# Design review: a minibinder for the MafB alternative C terminus

The target is the bacterial MafB alternative C terminus, possibly a single domain of it: MCEFKDIIRNVPYFEGYDENSFIGKWYDDGVWDDEEYWKLENDLIEVRKKYPYPMDIPRYVVIGIGTIIDFLMVPNWKLFEIKASPWLPDSVGIHERYERFTTMLRYIFTEKDIVNVRFDYYNKK

The starting binder has 63 residues: PSFFSEEEENERLKKSADLIFLILMKYGDRKDAIEFFESLLKKYSDNEEIREFLEGMLEEVKN

Backbone model:
Amino acid sequence: MCEFKDIIRNVPYFEGYDENSFIGKWYDDGVWDDEEYWKLENDLIEVRKKYPYPMDIPRYVVIGIGTIIDFLMVPNWKLFEIKASPWLPDSVGIHERYERFTTMLRYIFTEKDIVNVRFDYYNKK
Amino acid sequence: PSFFSEEEENERLKKSADLIFLILMKYGDRKDAIEFFESLLKKYSDNEEIREFLEGMLEEVKN
């Protein structure tokens, strides 16, 4: 089985869970960490490349993604901070960042062709 | 802030649950989907609107 390290690191139920991952910092520190998020997103893209729609995806990946969404489903995002990457300022809120995440998942796992997905996100000022 | 109104929070939660549903129904098995929605029901049992939405989704998973 191929190992998607940056998905595994983000799932508290998995042996490879890392408290410094995107979910680790979100859950333990109340921080959306952009650098860790991009690592997670890269692995999600790699899953789609290795298992193109509509191929079956390894069960641990599917469960991991569901768990990550569950951990982000909290009511009080105003209590959370952003550790922003240099090119995406924290004036862009967690809700817009989450919208990117959910949009990416919708295109990766429910659409036939990812190459047309565009995230022209916050390079405009 | 208007973004954190109860209505806006509930819509965000429903969108997230719908995304979990779509992914699990396409790529997971039925048992996995049932377990996830049962867990979500426990998490949001005190929010009647979200609970009712999740109960509807759980019934779809079971059928």

The site is mostly helical. Target Gly66, Ile69 and Met73 form a nonpolar middle, with charged Arg59 and Asp70 nearby and aromatic Trp77, Tyr98 and Phe109 extending the surface. The binder covers it with two helices.

The structures and outcomes here are all computational: a prediction, not an assay, decides each verdict. Each trial makes one swap in the reference, meaning the best design so far, and is compared with it.

## Trial 1: N63S

Asn63 is the binder's last residue and has no stable contact with the target. Shortening it to serine is predicted to be harmless, with no real gain, so the reference stays. Ser63 finds no partner either, which probably explains the indifference.

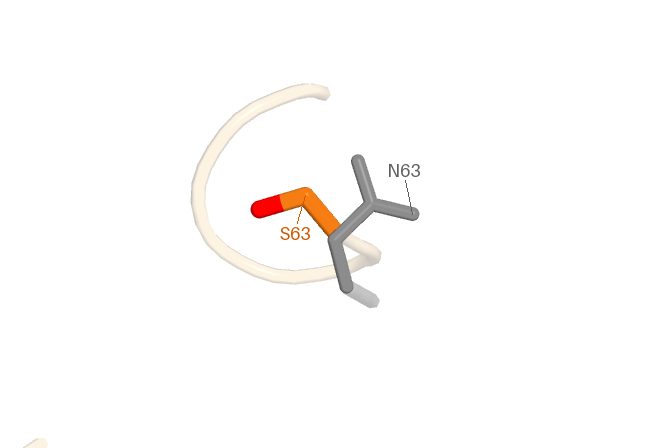
N63S is shown with the old side chain gray and the new one orange, while target residues, blue in other close-ups, are too distant to draw. Only one of the repeated predictions is pictured each time, with dashes for its possible hydrogen bonds; the description keeps to bonds found in a majority of the models.

## Trial 2: A17R

Binder Ala17, in helix 1, only grazes target Met73. With arginine in its place, the predicted effect is negative. No reliable bound arrangement emerges, perhaps because a long, charged side chain cannot be accommodated beside the methionine.

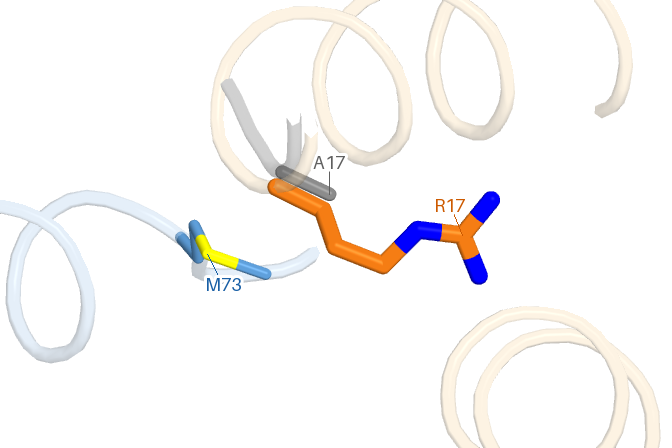
A17R is shown beside target Met73.

## Trial 3: L40Y

Leu40, in the binder's second helix, rests against target Met73. Tyrosine here is predicted to destabilize the complex, and the binder's placement becomes uncertain. The rigid ring and its hydroxyl may be too much for a space that suits leucine.

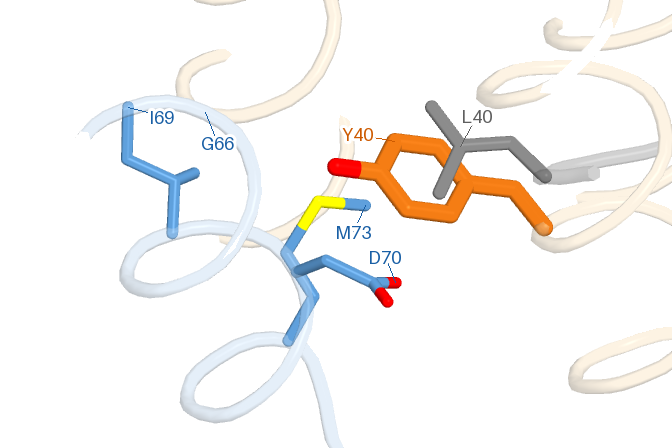
L40Y appears with target Gly66, Ile69, Asp70 and Met73.

## Trial 4: F3W

Phe3 lies in the binder's opening loop, without a lasting target contact. The calculation neither favors nor disfavors tryptophan, and the reference keeps phenylalanine. Trp3 does reach target Lys78, but an added contact from a presumably mobile loop may be worth little.

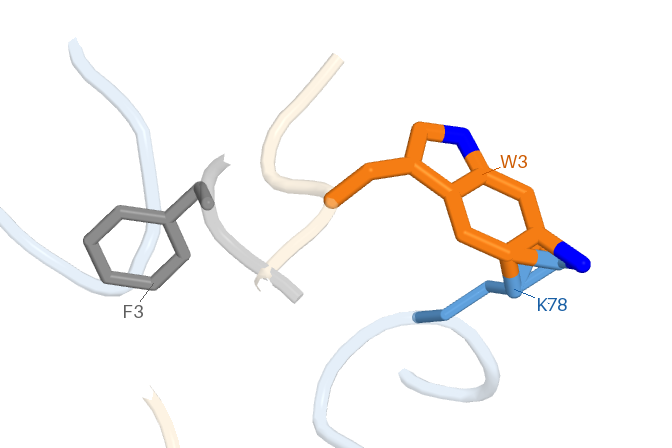
F3W is shown near target Lys78, with the old binder laid onto the new pose.

## Trial 5: I20E

This swap puts glutamate in place of binder Ile20, a helix 1 residue that meets target Ile69. It is predicted to diminish binding, and the complex can no longer be modelled with confidence. A likely cause is the cost of stripping water from a carboxylate to set it against a nonpolar surface.

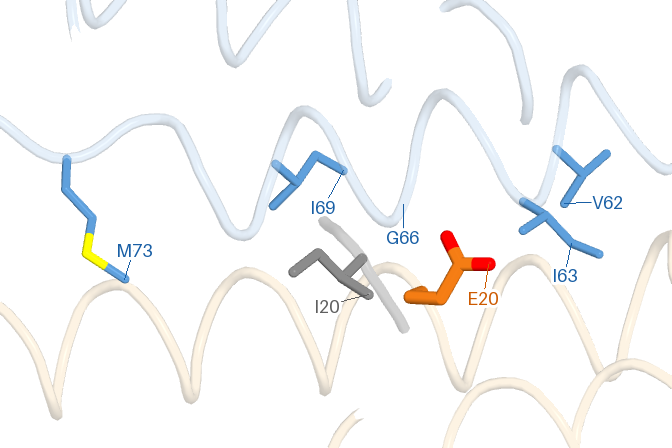
I20E is drawn among target Val62, Ile63, Gly66, Ile69 and Met73.

## Trial 6: K43R

Binder Lys43, in helix 2, forms a salt bridge with target Asp70 and hydrogen bonds to the backbone of Asp70 and Met73. The predicted effect of arginine is neutral, so lysine stays.

Arg43 makes the same interactions, suggesting that either long, positive donor serves. Elsewhere, binder Asp29 gains a salt bridge to target Arg59, while binder Tyr44 loses its packing against target Met73.

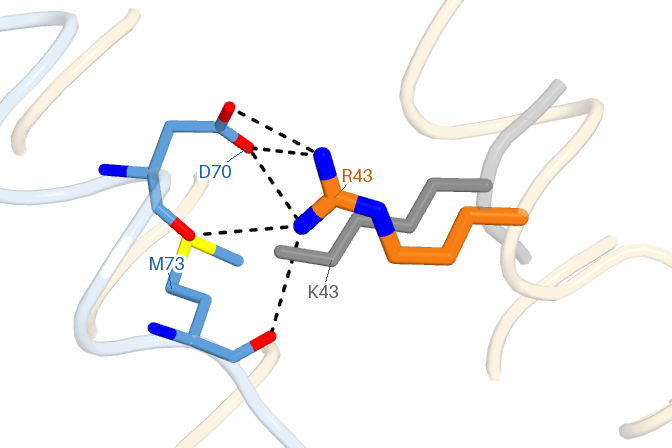
K43R is shown with target Asp70 and Met73.

## Trial 7: K43F

The same binder lysine, paired with target Asp70 and the nearby backbone, now becomes phenylalanine. The swap is disfavored by the calculation, which yields no dependable pose. Unlike lysine and arginine, phenylalanine has neither a charge nor a side-chain donor, so it probably removes a polar anchor.

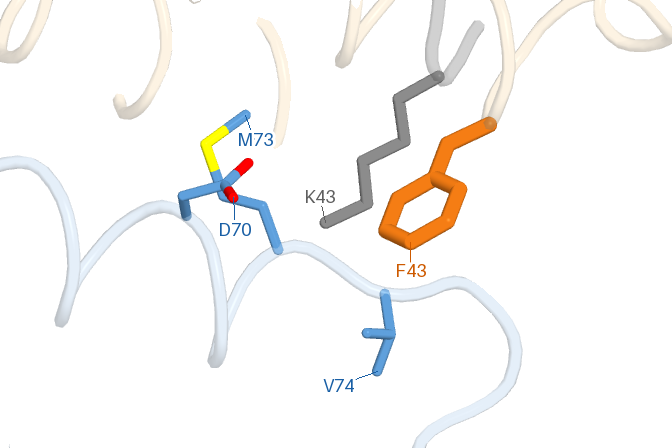
K43F appears alongside target Asp70, Met73 and Val74.

## Trial 8: A17F

Phenylalanine replaces binder Ala17, which lightly brushes target Met73. This is predicted to be harmful, and the binder again cannot be placed reliably. Since both a charged and a nonpolar large residue fare worse than alanine, lack of room is the simplest inference.

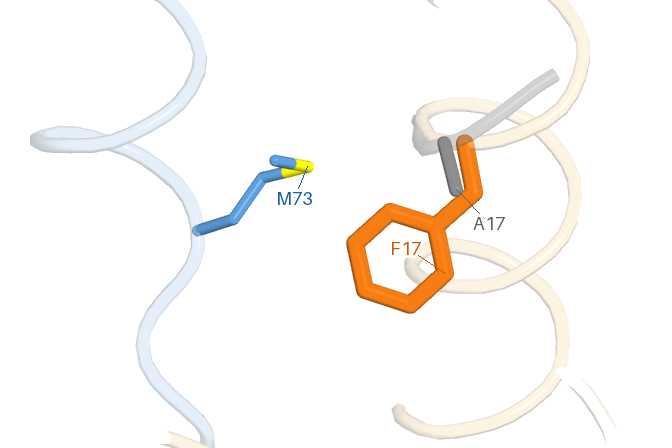
A17F is drawn next to target Met73.

## Trial 9: L24Y

Binder Leu24, in helix 1, makes only marginal contact with target Val62. Tyrosine is predicted to stabilize the complex, and L24Y enters the reference.

Tyr24 sits properly against Val62, so its longer reach plausibly fills space that leucine leaves open. The gain comes despite losses: binder Lys26 gives up its hydrogen bond to target Tyr53, and binder Tyr27 and Phe36 come away from target Val62 and Thr67, respectively.

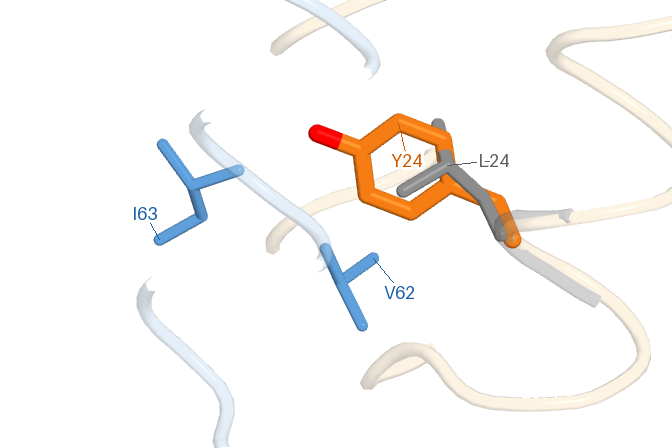
L24Y is shown with target Val62 and Ile63.

## Trial 10: R12Q

In helix 1, binder Arg12 lies against target Trp77 and hydrogen bonds to the backbone of target Val74. Changing it to glutamine has a negative predicted effect.

Gln12 keeps Trp77, touches target Tyr98 and bonds to the backbone of target His95 instead. Binder Ser16, Tyr27 and Tyr44 gain packing, while binder Glu9 leaves target Pro75. The new contacts apparently do not make up for a looser hold on the target's Val74 and Pro75 loop.

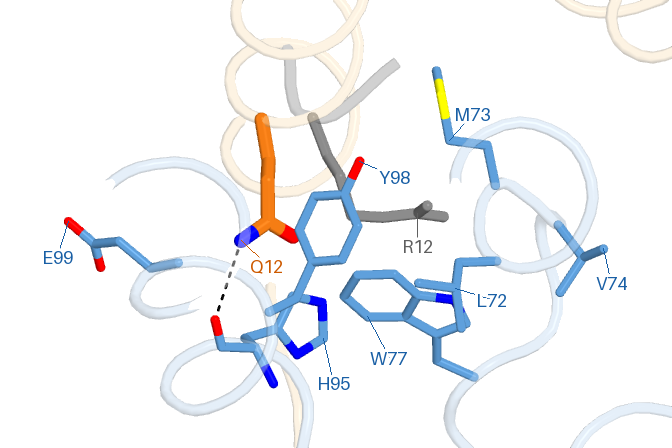
R12Q is drawn with target residues including Val74, Trp77, His95 and Tyr98.

## Trial 11: R12P

Proline now replaces binder Arg12, the partner of target Val74 and Trp77. The calculation strongly disfavors it and gives no trustworthy bound structure. Like glutamine, proline lacks arginine's reach and charge. It also lacks the backbone hydrogen that a helix uses for bonding, which may explain the larger penalty.

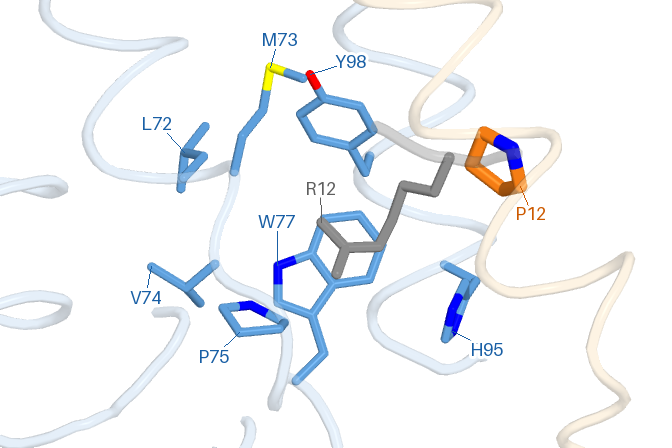
R12P appears with target residues including Val74, Pro75, Trp77 and Tyr98.

## Trial 12: F3D

Binder Phe3, still without a steady partner in the opening loop, becomes aspartate. The swap is predicted to be helpful and is carried forward with L24Y.

Asp3 has no stable target contact either, although binder Ile23 now meets target Phe109 and binder Tyr44 packs against target Met73. The local contacts do not explain the gain. Attraction to target Lys78, which Trp3 reaches in trial 4, is one possibility.

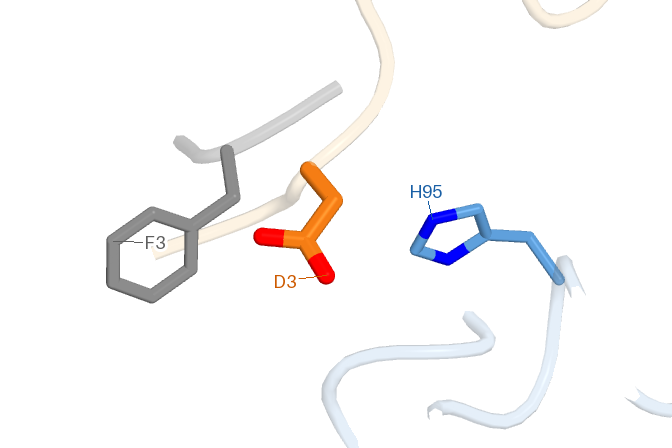
F3D is shown near target His95.

## Trial 13: S16N

Binder Ser16, in helix 1, nestles against target Met73 and hydrogen bonds to target Tyr98. Asparagine is predicted to diminish binding sharply, leaving the binder's position unresolved. Both residues are polar, so the problem is probably fit: the larger amide may crowd a spot where a small hydroxyl can make its bond.

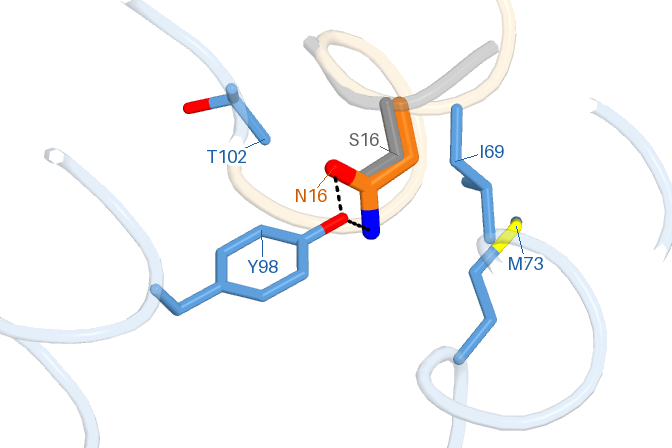
S16N is drawn among target Ile69, Met73, Tyr98 and Thr102.

## Trial 14: F36M

In the reference, Phe36 of binder helix 2 covers target Gly66 and Asp70. The predicted effect of methionine is positive, and F36M joins the retained swaps.

Met36 keeps only Gly66, but binder Tyr24 now also reaches that glycine, and binder Leu40 meets Asp70. Farther out, binder Phe4 releases target Trp77 and His95, and binder Lys26 leaves target Thr110. A flexible side chain may let its neighbors settle more closely over the shallow surface at Gly66.

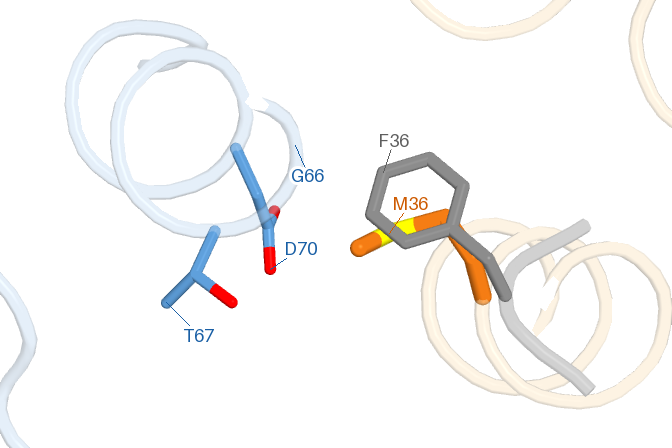
F36M is shown with target Gly66, Thr67 and Asp70.

## Trial 15: I20L

Binder Ile20, which rests on target Ile69, becomes its isomer leucine. The change is predicted to destabilize the complex.

Leu20 keeps Ile69 and adds target Gly66. Binder Met36 takes over from Leu40 against target Asp70, and binder Arg12 loses a contact with target Tyr98. Together with I20E, this suggests that the position needs a particular shape as well as nonpolar character.

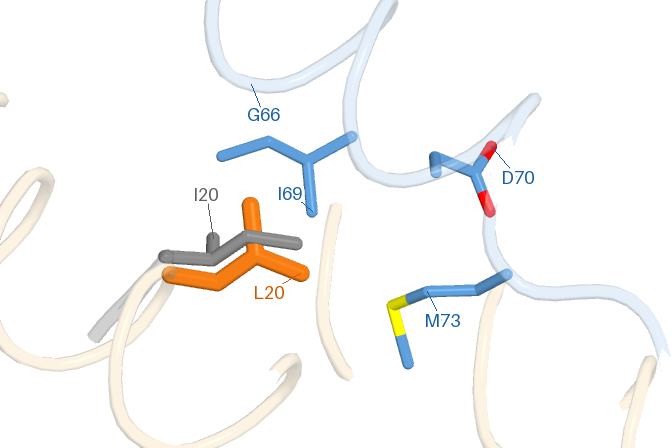
I20L appears with target Gly66, Ile69, Asp70 and Met73.

## Trial 16: Y27M

Tyr27, at the end of binder helix 1, lies against target Ile57 and Phe109. Methionine is predicted to be very harmful.

Met27 abandons both for target Val62. The salt bridge from binder Asp29 to target Arg59 also disappears, and binder Arg12, Met36 and Leu40 change contacts as in trial 15. The broad ring probably braces this end of the interface in a way that a slender chain cannot.

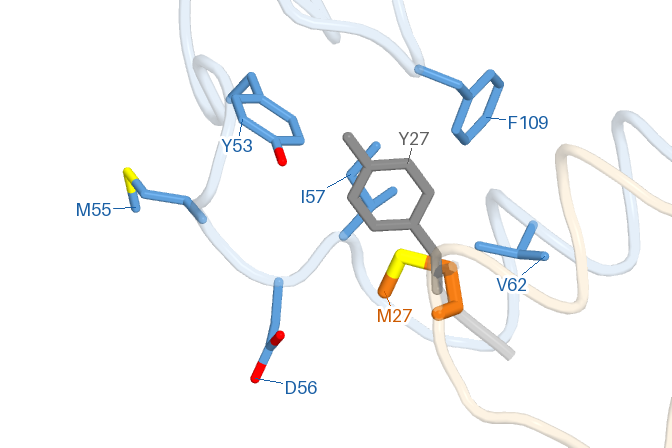
Y27M is drawn with target residues including Tyr53, Ile57, Val62 and Phe109.

## Trial 17: L19F

From helix 1, binder Leu19 fits among target Ile69, Thr102, Leu105 and Arg106. Phenylalanine here has a strongly negative predicted effect.

Phe19 loses Thr102 but keeps the others. Binder Asp29 and Leu40 part from target Arg59 and Asp70, respectively, while binder Phe4 regains target His95. The ring may be too large or too flat for this pocket, shifting the binder enough to disturb distant contacts.

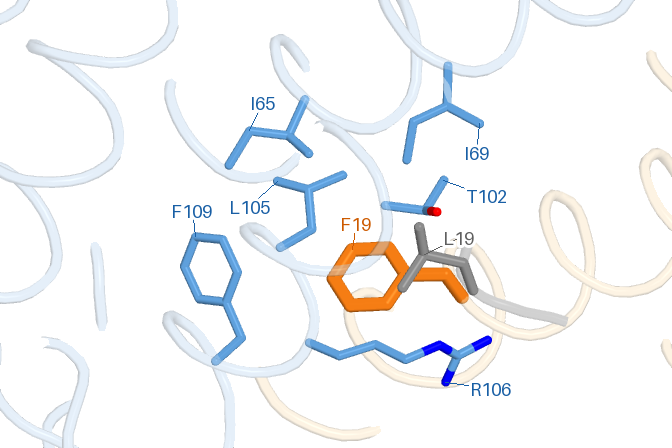
L19F is shown among target Ile65, Ile69, Thr102, Leu105, Arg106 and Phe109.

## Trial 18: Y44W

Binder Tyr44, in helix 2, leans on target Met73 and hydrogen bonds to its backbone. Tryptophan is predicted to boost binding, and the swap is kept.

Trp44 gives up the hydrogen bond but spans both Met73 and target Val74. Binder Phe4 picks up target His95, and binder Arg12 loses target Tyr98. Wider nonpolar coverage of the target loop seems to outweigh the lost bond.

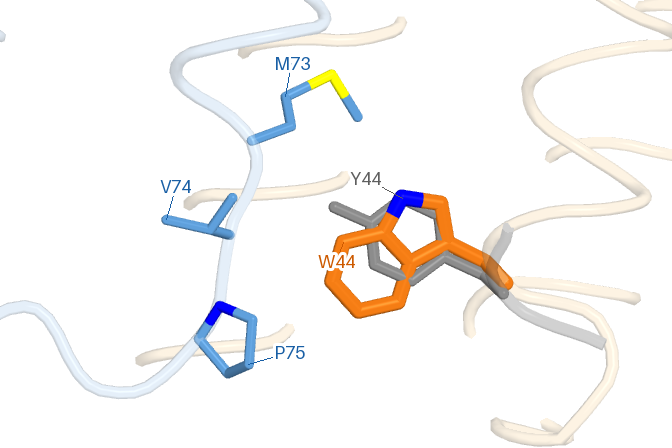
Y44W appears beside target Met73, Val74 and Pro75.

## The resulting design

The best design overall combines F3D, L24Y, F36M and Y44W: PSDFSEEEENERLKKSADLIFLIYMKYGDRKDAIEMFESLLKKWSDNEEIREFLEGMLEEVKN

The calculation favors it over the start by a wide margin, and its interface is modelled with confidence. In this structure, binder Asp3 forms a salt bridge with target Lys78. That supports the electrostatic reading of trial 12, though the bridge is not steady when the swap is first made.

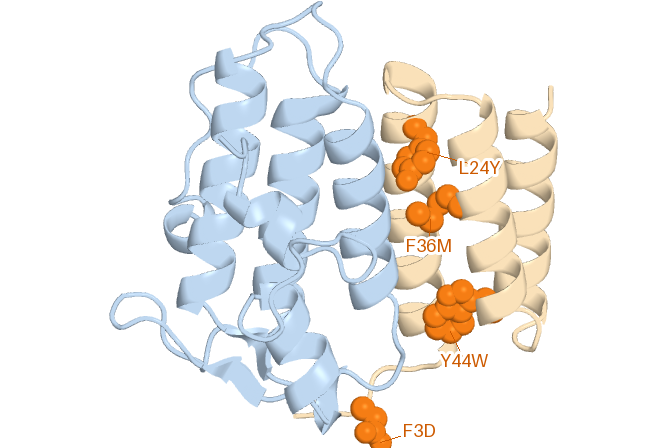
The whole final complex is shown with the target pale blue, the binder pale orange and the side chains that differ from the start as orange spheres.

## What this target wants from a binder

The predictions favor a closely fitted nonpolar core over target Gly66, Ile69 and Met73. On the binder, that means leucine at 19 and 40, isoleucine at 20 and methionine at 36. Positions 16 and 17 do best small, with Ser16 supplying a hydroxyl to target Tyr98.

Aromatic side chains are favored around that core: binder Tyr24 on target Val62, Tyr27 on target Ile57 and Phe109, and Trp44 on target Met73 and Val74.

The favored polar anchors are binder Arg12, which holds the backbone of target Val74, and lysine or arginine at 43, facing target Asp70. Aspartate is preferred at binder position 3, near target Lys78. Binder Asp29 and Asp32 pair with target Arg59 in the model, but no trial tests them.

The predictions argue against extra bulk at binder positions 16, 17, 19 and 40, an acid or altered branching at 20, and glutamine or proline at 12. They also disfavor giving up the ring at 27 or the positive charge at 43. Added contacts alone are a poor guide, since even a conservative swap can gain a neighbor and still diminish predicted binding.